Designing a minibinder against ribosomal protein uS17

An exposed stretch of beta strands poses an awkward chemical problem. Greasy side chains, charges and backbone groups lie side by side, and a binder has to make up for the water it strips from any polar group it covers. The site here is such a surface on uS17, a protein of the bacterial small ribosomal subunit.

The target sequence is: MEKETVKTSKRREVTGIVTSNKMDKAVKVEVASSERHPQYSKIVKRKKVFFAHTNEELQIGDKVTIRESRPISKKIKWTVINKK

The starting minibinder, 94 residues long, is: SEYAERERLINLTEYFISLAQGAARAERAGRAEEYISLDEMIDFIVEIFEIMREQVRGYSRLRRAVRRLLRRVRRARSLNEVVRRLREFLRALQ

A model of the two together, with the target as the first chain:
């Protein structure tokens, strides 16, 4: 059985730490590195915070990989793809 | 398990060390307004590690180490001091 999926671009993935699990089916993920987008040279003042959808029960301190996704809500634009 | 909680504490500590070092570098470069302030750093560390203190309450060594970190971070007067306290804590976990 062969499954075909149309993908138009590579989705960004980042690895970070869960810092809040208070939301329903979403976690707050913070990234330790000062990664820069290749098109931007500015260092952003705010700490790098991502909100990611998950169906897994994650705890604060868990290291996770998140992938960019279509906005699920105003804040939630990432999805947890694995727990390290 | 105690191993899993220790790993979570290590992950958090490494994150905070990186964040505080970045803020300290920005402060030395005259760009402190672009990064988290000392007060915001302390508040964030305390918020997270107070949760972790409860999460590890069944493991006396981890609980005591977290309490010590919280006491010292609350009294920190510089970002460099915050980094030092976090590194001390990290070593105690390893």
């Amino acid at each position: 059985m062969e499954k075909e999926t149309v993908k138009t671009s590579k989705r960004r993935e980042v690895t970070g730490i869960v810092t809040s699990n208070k939301m329903d089916k979403a976690v707050k993920v913070e990234v330790a590195s000062s990664e820069r987008h290749p098109q931007y040279s500015k260092i952003v003042k705010r700490k790098k915070v991502f909100f990611a959808h998950t169906n897994e029960e994650l705890q604060i301190g868990d290291k996770v990989t998140i992938r960019e996704s279509r906005p699920i809500s105003k804040k939630i634009k990432w999805t947890v793809i694995n727990k390290k | 398990s105690e191993y899993a909680e220790r790993e979570r504490l290590i992950n958090l500590t490494e994150y905070f060390i990186s964040l505080a070092q970045g803020a300290a570098r920005a402060e030395r470069a005259g760009r402190a307004e672009e990064y988290i302030s000392l007060d915001e750093m302390i508040d964030f560390i305390v918020e997270i590690f107070e949760i972790m203190r409860e999460q590890v309450r069944g493991y006396s060594r981890l609980r005591r180490a977290v309490r010590r970190l919280l006491r010292r971070v609350r009294r920190a007067r510089s970002l460099n001091e915050v980094v030092r306290r976090l590194r001390e804590f990290l070593r105690a976990l390893q």

Every structure and every change in binding below is predicted, not measured. Each mutant is made from the best design so far, the incumbent, and compared with it. Replacements are always in the binder.

Problem: N11→D alters a first-helix asparagine that touches target I17 and K63 and hydrogen bonds to the backbone of target G61. Is this bad news for binding?

Solution: Yes, very bad news in the prediction, and N11 stays. The mutant has no reliable placement on the target. Aspartate lacks asparagine's hydrogen bond donor, which the target backbone may need.

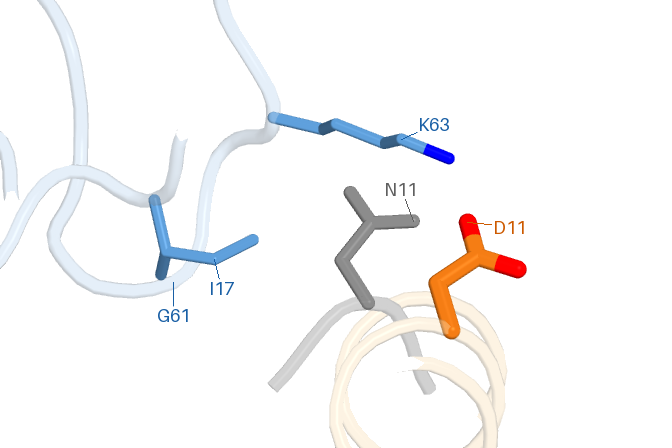
N11→D near target I17, G61 and K63, with the old side chain gray, the new one orange and target residues blue. In every panel, a dashed line is a polar contact in that particular model; the discussion ignores those that don't recur across predictions.

Problem: E34→G changes a loop residue resting on target K45, and Q55→A a second-helix residue grazing target Q59 and I60. Does the pair leave binding better or worse?

Solution: Better, as modelled, and this mutant becomes the incumbent. The backbone of G34 hydrogen bonds to target R46, while A55 makes no lasting contact. Binder L19 also gains target R46, and binder I48 loses target T19. Glycine may help the loop settle, though this mutant cannot divide the credit.

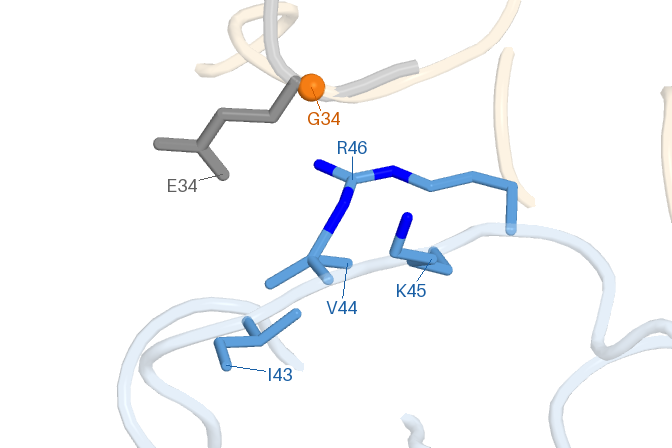
E34→G beside target I43, V44, K45 and R46.

Problem: R8→L replaces a first-helix arginine that lies against target Q59 and G61 and forms a salt bridge with target D62, close to the like charge of target K83. Is the mutant a stronger binder or a weaker one?

Solution: A far weaker one by prediction, so R8 stays. No convincing complex emerges. The salt bridge and arginine's long reach probably outweigh any repulsion from the lysine.

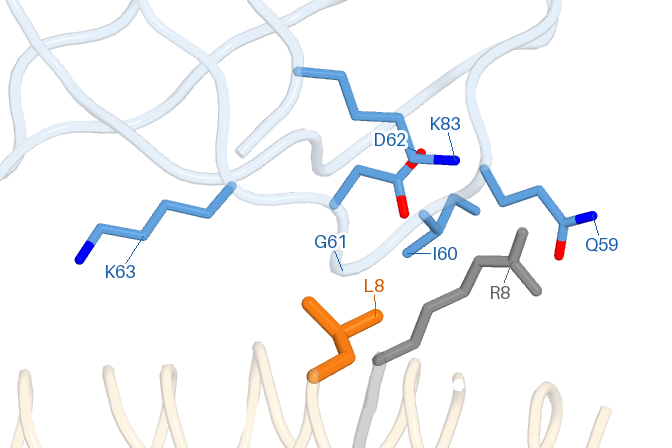
R8→L among target Q59, G61, D62 and K83.

Problem: I36→M changes a loop residue that only brushes target R46. How does it rate?

Solution: Most likely beneficial to predicted binding, and M36 is carried forward. The methionine has no persistent partner on the target, so the contacts do not explain the gain.

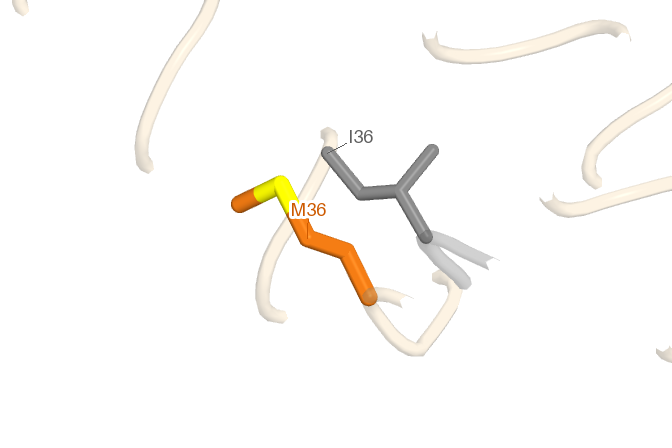
I36→M, with no target residue close enough to draw.

Problem: L19→Q and R25→K both fall in the first helix, where L19 sits against target A32 and K47 and R25 has no regular contact. Do they reduce affinity?

Solution: Yes, predicted affinity drops sharply, and the incumbent stands. The mutant's position on the target is uncertain. Lost leucine packing is a plausible cause, but the two replacements are not separated.

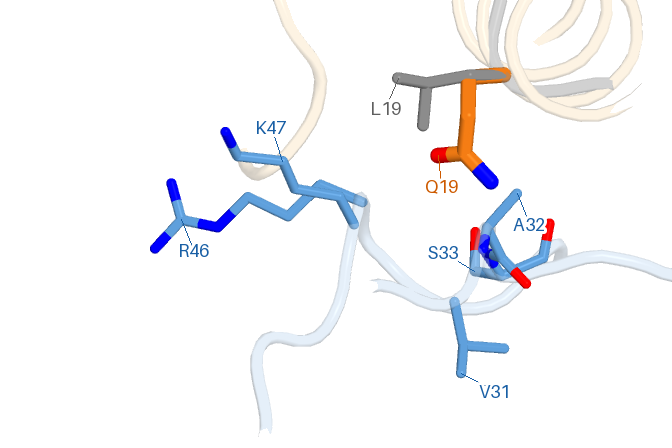
L19→Q, laid onto the earlier design's pose, near target A32, R46 and K47.

Problem: T13→A trims a first-helix residue with no sustained target contact. Is that bad news for binding?

Solution: No, the prediction is neither good nor bad, and T13 stays. A13 is equally uninvolved, which probably explains the tie. Elsewhere, binder N11 picks up target I17 and binder Y35 loses target K45.

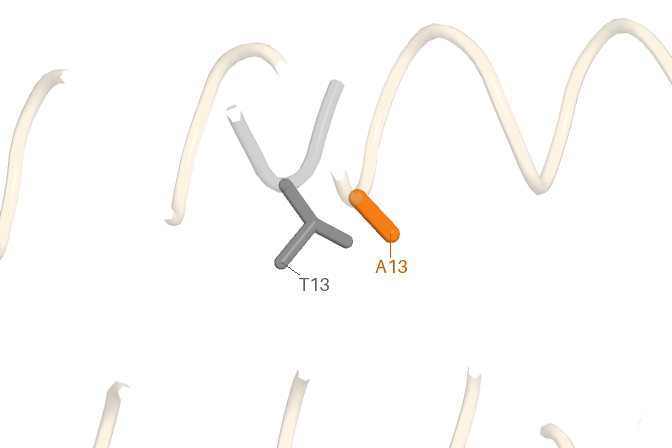
T13→A, with no target residue within drawing range.

Problem: I51→L reshapes a second-helix side chain that leans on target I60. Does binding come out better or worse?

Solution: Neither; computed binding looks about equal, and I51 is kept. L51 reaches target T19 and I60 as the binder shifts. Binder Y15 and M36 gain packing, but the hydrogen bonds from binder N11 and Y15 to target G61 and E30 disappear. Gains and losses may cancel.

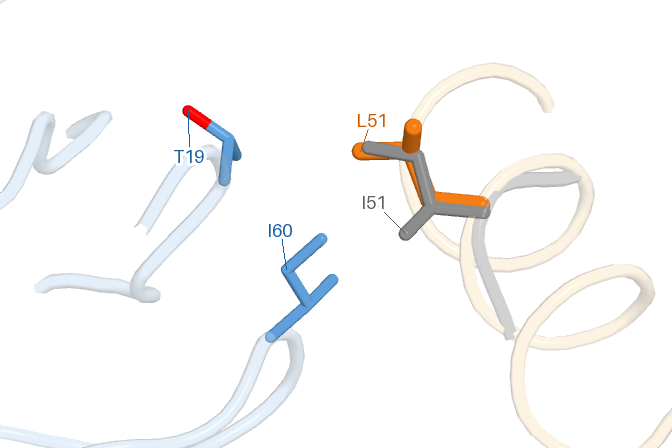
I51→L beside target T19 and I60, with the old binder laid onto the new pose.

Problem: Y15→W and Y35→I replace two tyrosines. Y15, in the first helix, covers target I17, E30, V31 and A32 and hydrogen bonds to that glutamate. Y35, in the loop, touches target K45 and bonds to the backbone of target I43. Is this a stronger binder or a weaker one?

Solution: A much weaker one in the model, and both tyrosines stay. No dependable binding arrangement is found. Two hydroxyls vanish and both side chains change shape, so either replacement could be responsible.

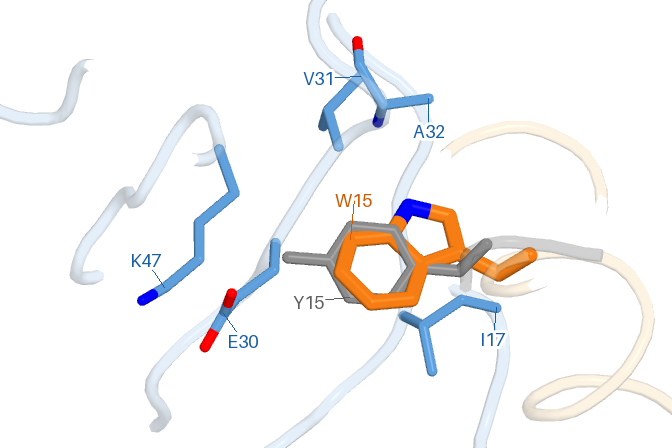
Y15→W near target I17, E30, V31 and A32.

Problem: G34→E returns glutamate to the loop, where glycine now just skims target K45 and R46. How does this replacement rate?

Solution: Very harmful, by prediction, so G34 stays. E34 forms a salt bridge with target R46, yet binder Y15 loses target I17. This isolates glycine's value, and suggests that its small size or backbone freedom matters more here than an exposed charge pair.

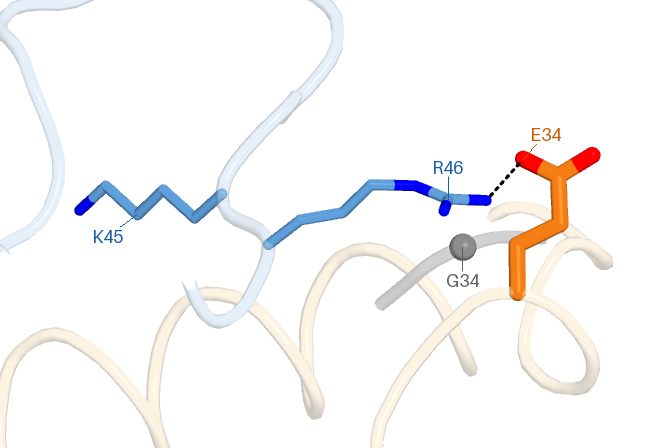
G34→E beside target K45 and R46.

Problem: L19→E puts a charge where leucine meets target A32 and K47, while F44→S removes a second-helix ring lying on target E30 and K47. Do they reduce affinity?

Solution: No, predicted affinity rises, making this the incumbent. The binder shifts, and E19 touches target A32 and S33, hydrogen bonds to that serine's side chain and backbone, and forms a salt bridge with target K48. S44 has no stable contact. Binder S18 gains a hydrogen bond to target S34, while binder Y35 leaves target K45. Either replacement could be behind the gain.

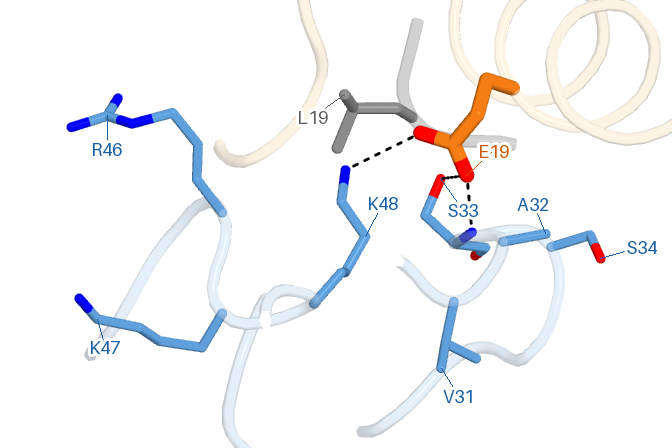
L19→E among target A32, S33, S34, K47 and K48.

Problem: Y15→S removes the ring that meets target I17, E30 and A32, and E19→V removes the carboxylate bonded to target S33 and K48. Is this bad news for binding?

Solution: Yes, predicted binding is far worse, and neither is kept. The model cannot place this mutant with confidence, perhaps because neighboring turns of the helix lose their polar bonds together.

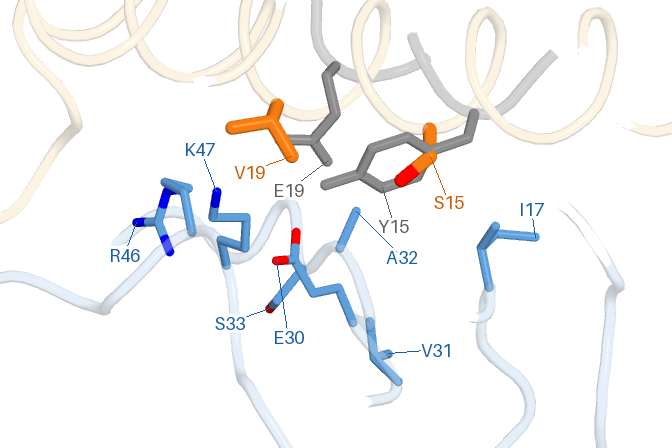
E19→V and Y15→S near target I17, E30, A32 and S33.

Problem: N11→W enlarges the residue that touches target K63 and bonds to the target's G61 backbone. Y15→I replaces the hydrogen bond partner of target E30. Do they leave binding better or worse?

Solution: Far worse, as computed, and the incumbent holds. The bound geometry is unresolved. Tryptophan may crowd the target backbone, and isoleucine has no hydroxyl to offer, but their shares of the loss are unknown.

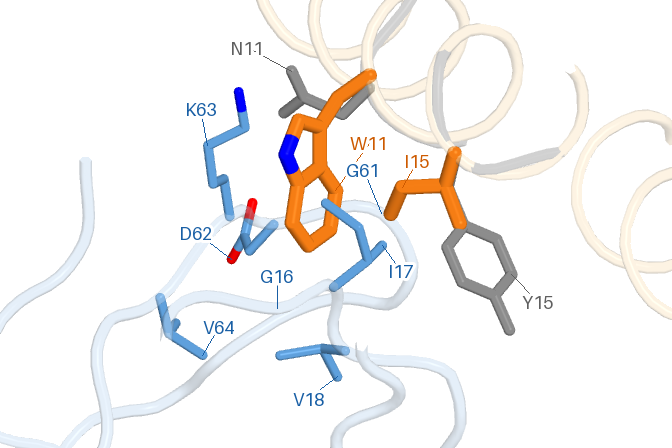
N11→W and Y15→I, laid onto the earlier design's pose, near target I17, G61 and K63.

Problem: E19→L restores leucine where glutamate touches target A32, hydrogen bonds to target S33 and pairs with target K48. Is the result a stronger binder or a weaker one?

Solution: A stronger one by prediction, and it becomes the incumbent. The binder shifts again, setting L19 against target A32, R46 and K47. Binder Y35 gains target R46, and binder S18 loses its bond to target S34. Leucine probably suits the alanine and the hydrocarbon stems of the basic residues, without the cost of dehydrating a charge. This mutant differs from the incumbent that preceded E19 only by F44→S, so that replacement appears helpful in itself.

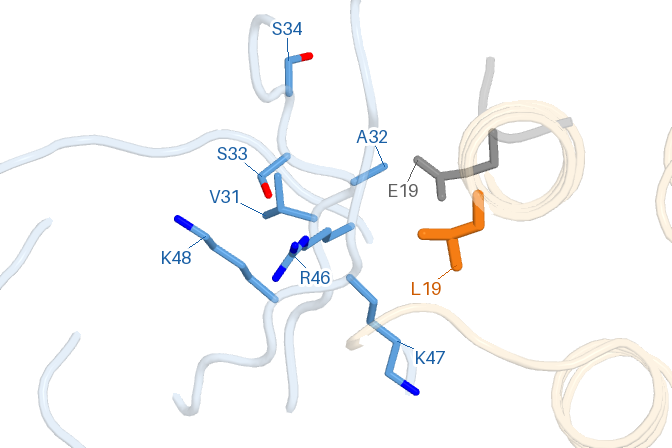
E19→L among target A32, S33, R46, K47 and K48.

Problem: E33→G removes a loop side chain with no consistent target contact. How does it rate?

Solution: Most likely neutral for predicted binding, and E33 stays. The backbone of G33 hydrogen bonds to target R46, but a looser loop may offset that bond.

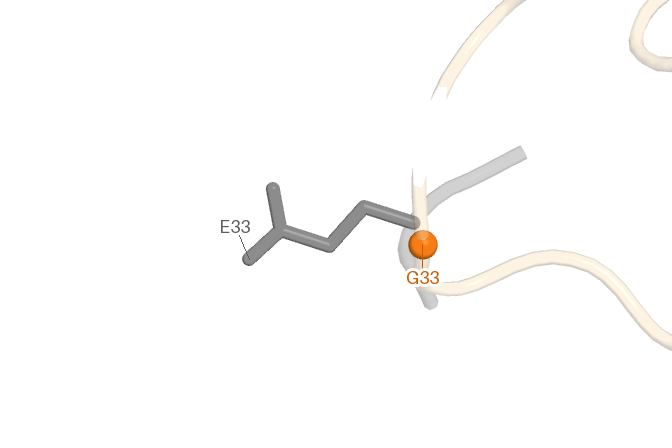
E33→G, with no target residue near enough to show.

Problem: E33→M changes the same uninvolved loop residue, while I48→F enlarges a second-helix side chain that now rests on target T19. Do they reduce affinity?

Solution: Yes, modelled affinity decreases, and both are dropped. M33 finds no lasting partner, while F48 reaches target T19 and I60. New contacts include a salt bridge from binder E40 to target K45, but binder L12, L19 and M52 lose target I17, K47 and I60, respectively. The larger ring may disturb the surrounding fit, though it is not tested alone.

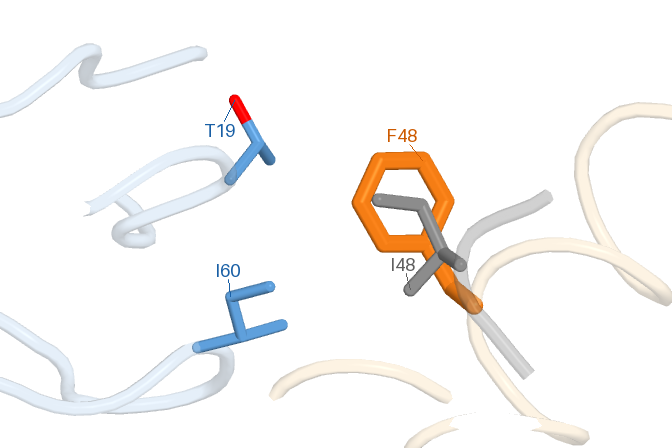
I48→F beside target T19 and I60.

Problem: Y15→I, on its own, replaces the tyrosine that spans target I17, E30, V31 and A32 and hydrogen bonds to the glutamate. Is it bad news for binding?

Solution: Yes, the predicted loss is large, and Y15 stays. I15 still touches target I17, V31 and A32, and binder M36 gains target K47, but the packing and hydrogen bond with target E30 are gone. Hydrophobic contact alone seems insufficient without tyrosine's shape and hydroxyl.

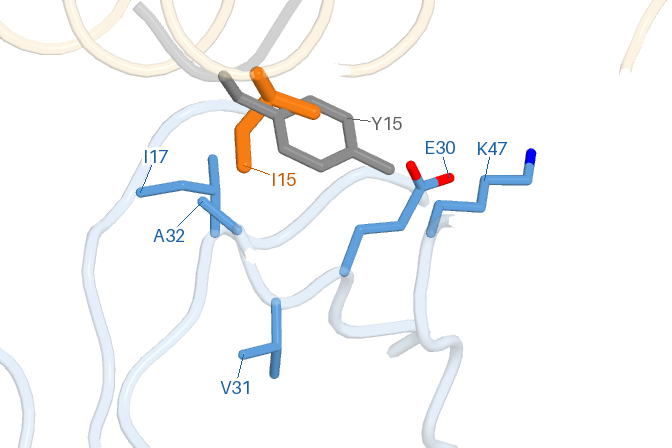
Y15→I near target I17, E30, V31 and A32.

Problem: L19→T shortens the side chain lying on target A32, R46 and K47, and R25→N changes one that now grazes target I43. Does binding end up better or worse?

Solution: Worse, in the prediction, so the incumbent remains. T19 makes only glancing contact with target A32, as does N25 with target R36. Threonine is probably too short to match leucine's packing, although N25 may contribute to the loss.

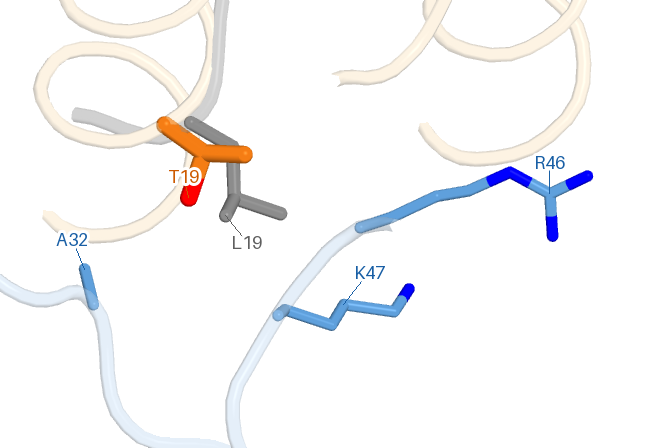
L19→T beside target A32, R46 and K47.

Problem: R8→Y replaces the salt bridge partner of target D62, and Y15→F removes the hydroxyl bonded to target E30. Is this mutant a stronger binder or a weaker one?

Solution: A far weaker one, as modelled, and it is set aside. It settles into no trustworthy orientation. Neither acidic target residue keeps its original partner, a likely cause that cannot be pinned on one replacement.

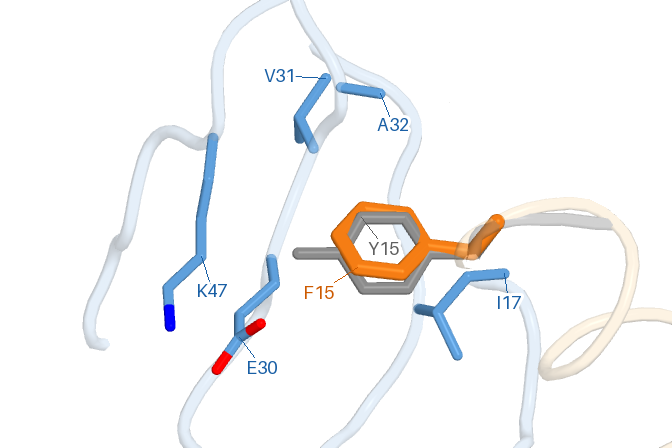
Y15→F, laid onto the earlier design's pose, near target I17, E30, V31 and A32.

Problem: N11→I removes the amide bonded to the target's G61 backbone, and L12→R changes its first-helix neighbor, which nestles against target I17, I60 and G61. How does the pair rate?

Solution: Very harmful to predicted binding, and neither is carried forward. No well-defined complex results. A lost hydrogen bond, a charge pushed between two isoleucines, or both could account for it.

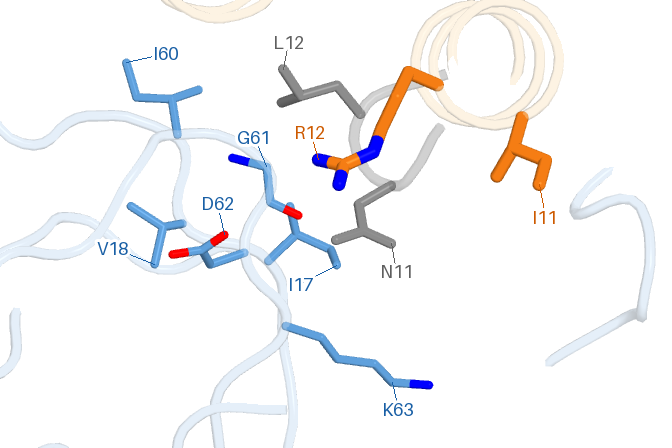
L12→R and N11→I among target I17, I60, G61 and K63.

The best design overall is the incumbent established by E19→L. It differs from the start by E34→G, I36→M, F44→S and Q55→A, and is predicted to bind far better, with a confidently modelled interface.

Its sequence is: SEYAERERLINLTEYFISLAQGAARAERAGRAEGYMSLDEMIDSIVEIFEIMREAVRGYSRLRRAVRRLLRRVRRARSLNEVVRRLREFLRALQ

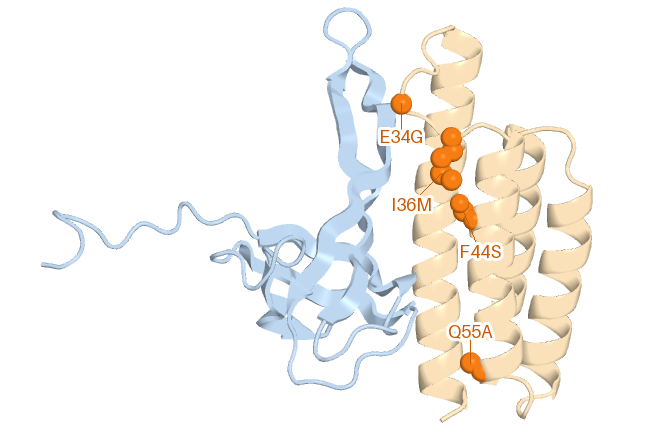
The whole final complex, with the target pale blue, the binder pale orange and side chains that differ from the start as orange spheres.

The predictions favor a first helix that mixes specific polar bonds with hydrophobic packing. That means arginine at binder position 8 for target D62, asparagine at 11 for the target's G61 backbone, and tyrosine at 15 to cover target I17, V31 and A32 while bonding to target E30. Leucine at 19 suits target A32, R46 and K47. Leucine at 12 fits target I17 and I60, though it is only tested as part of a pair.

Around that helix, the favored design has glycine at loop position 34, with binder R31 bonding to target H37 and binder Y35 lying along target V44, K45 and R46. Aliphatic binder residues I48, I51 and M52 cover target T19 and I60, and leucine serves about equally at 51. Methionine at 36 and serine at 44 are also favored, for reasons the contacts leave unclear.

The predictions argue against aspartate at 11, glutamate at 34, and trading R8 or Y15 for a purely greasy side chain. Paired replacements also suggest caution with a charge at 12, a short side chain at 19 or a bulky ring at 48. On this surface, an extra salt bridge tends not to improve predicted binding when existing packing is lost along the way.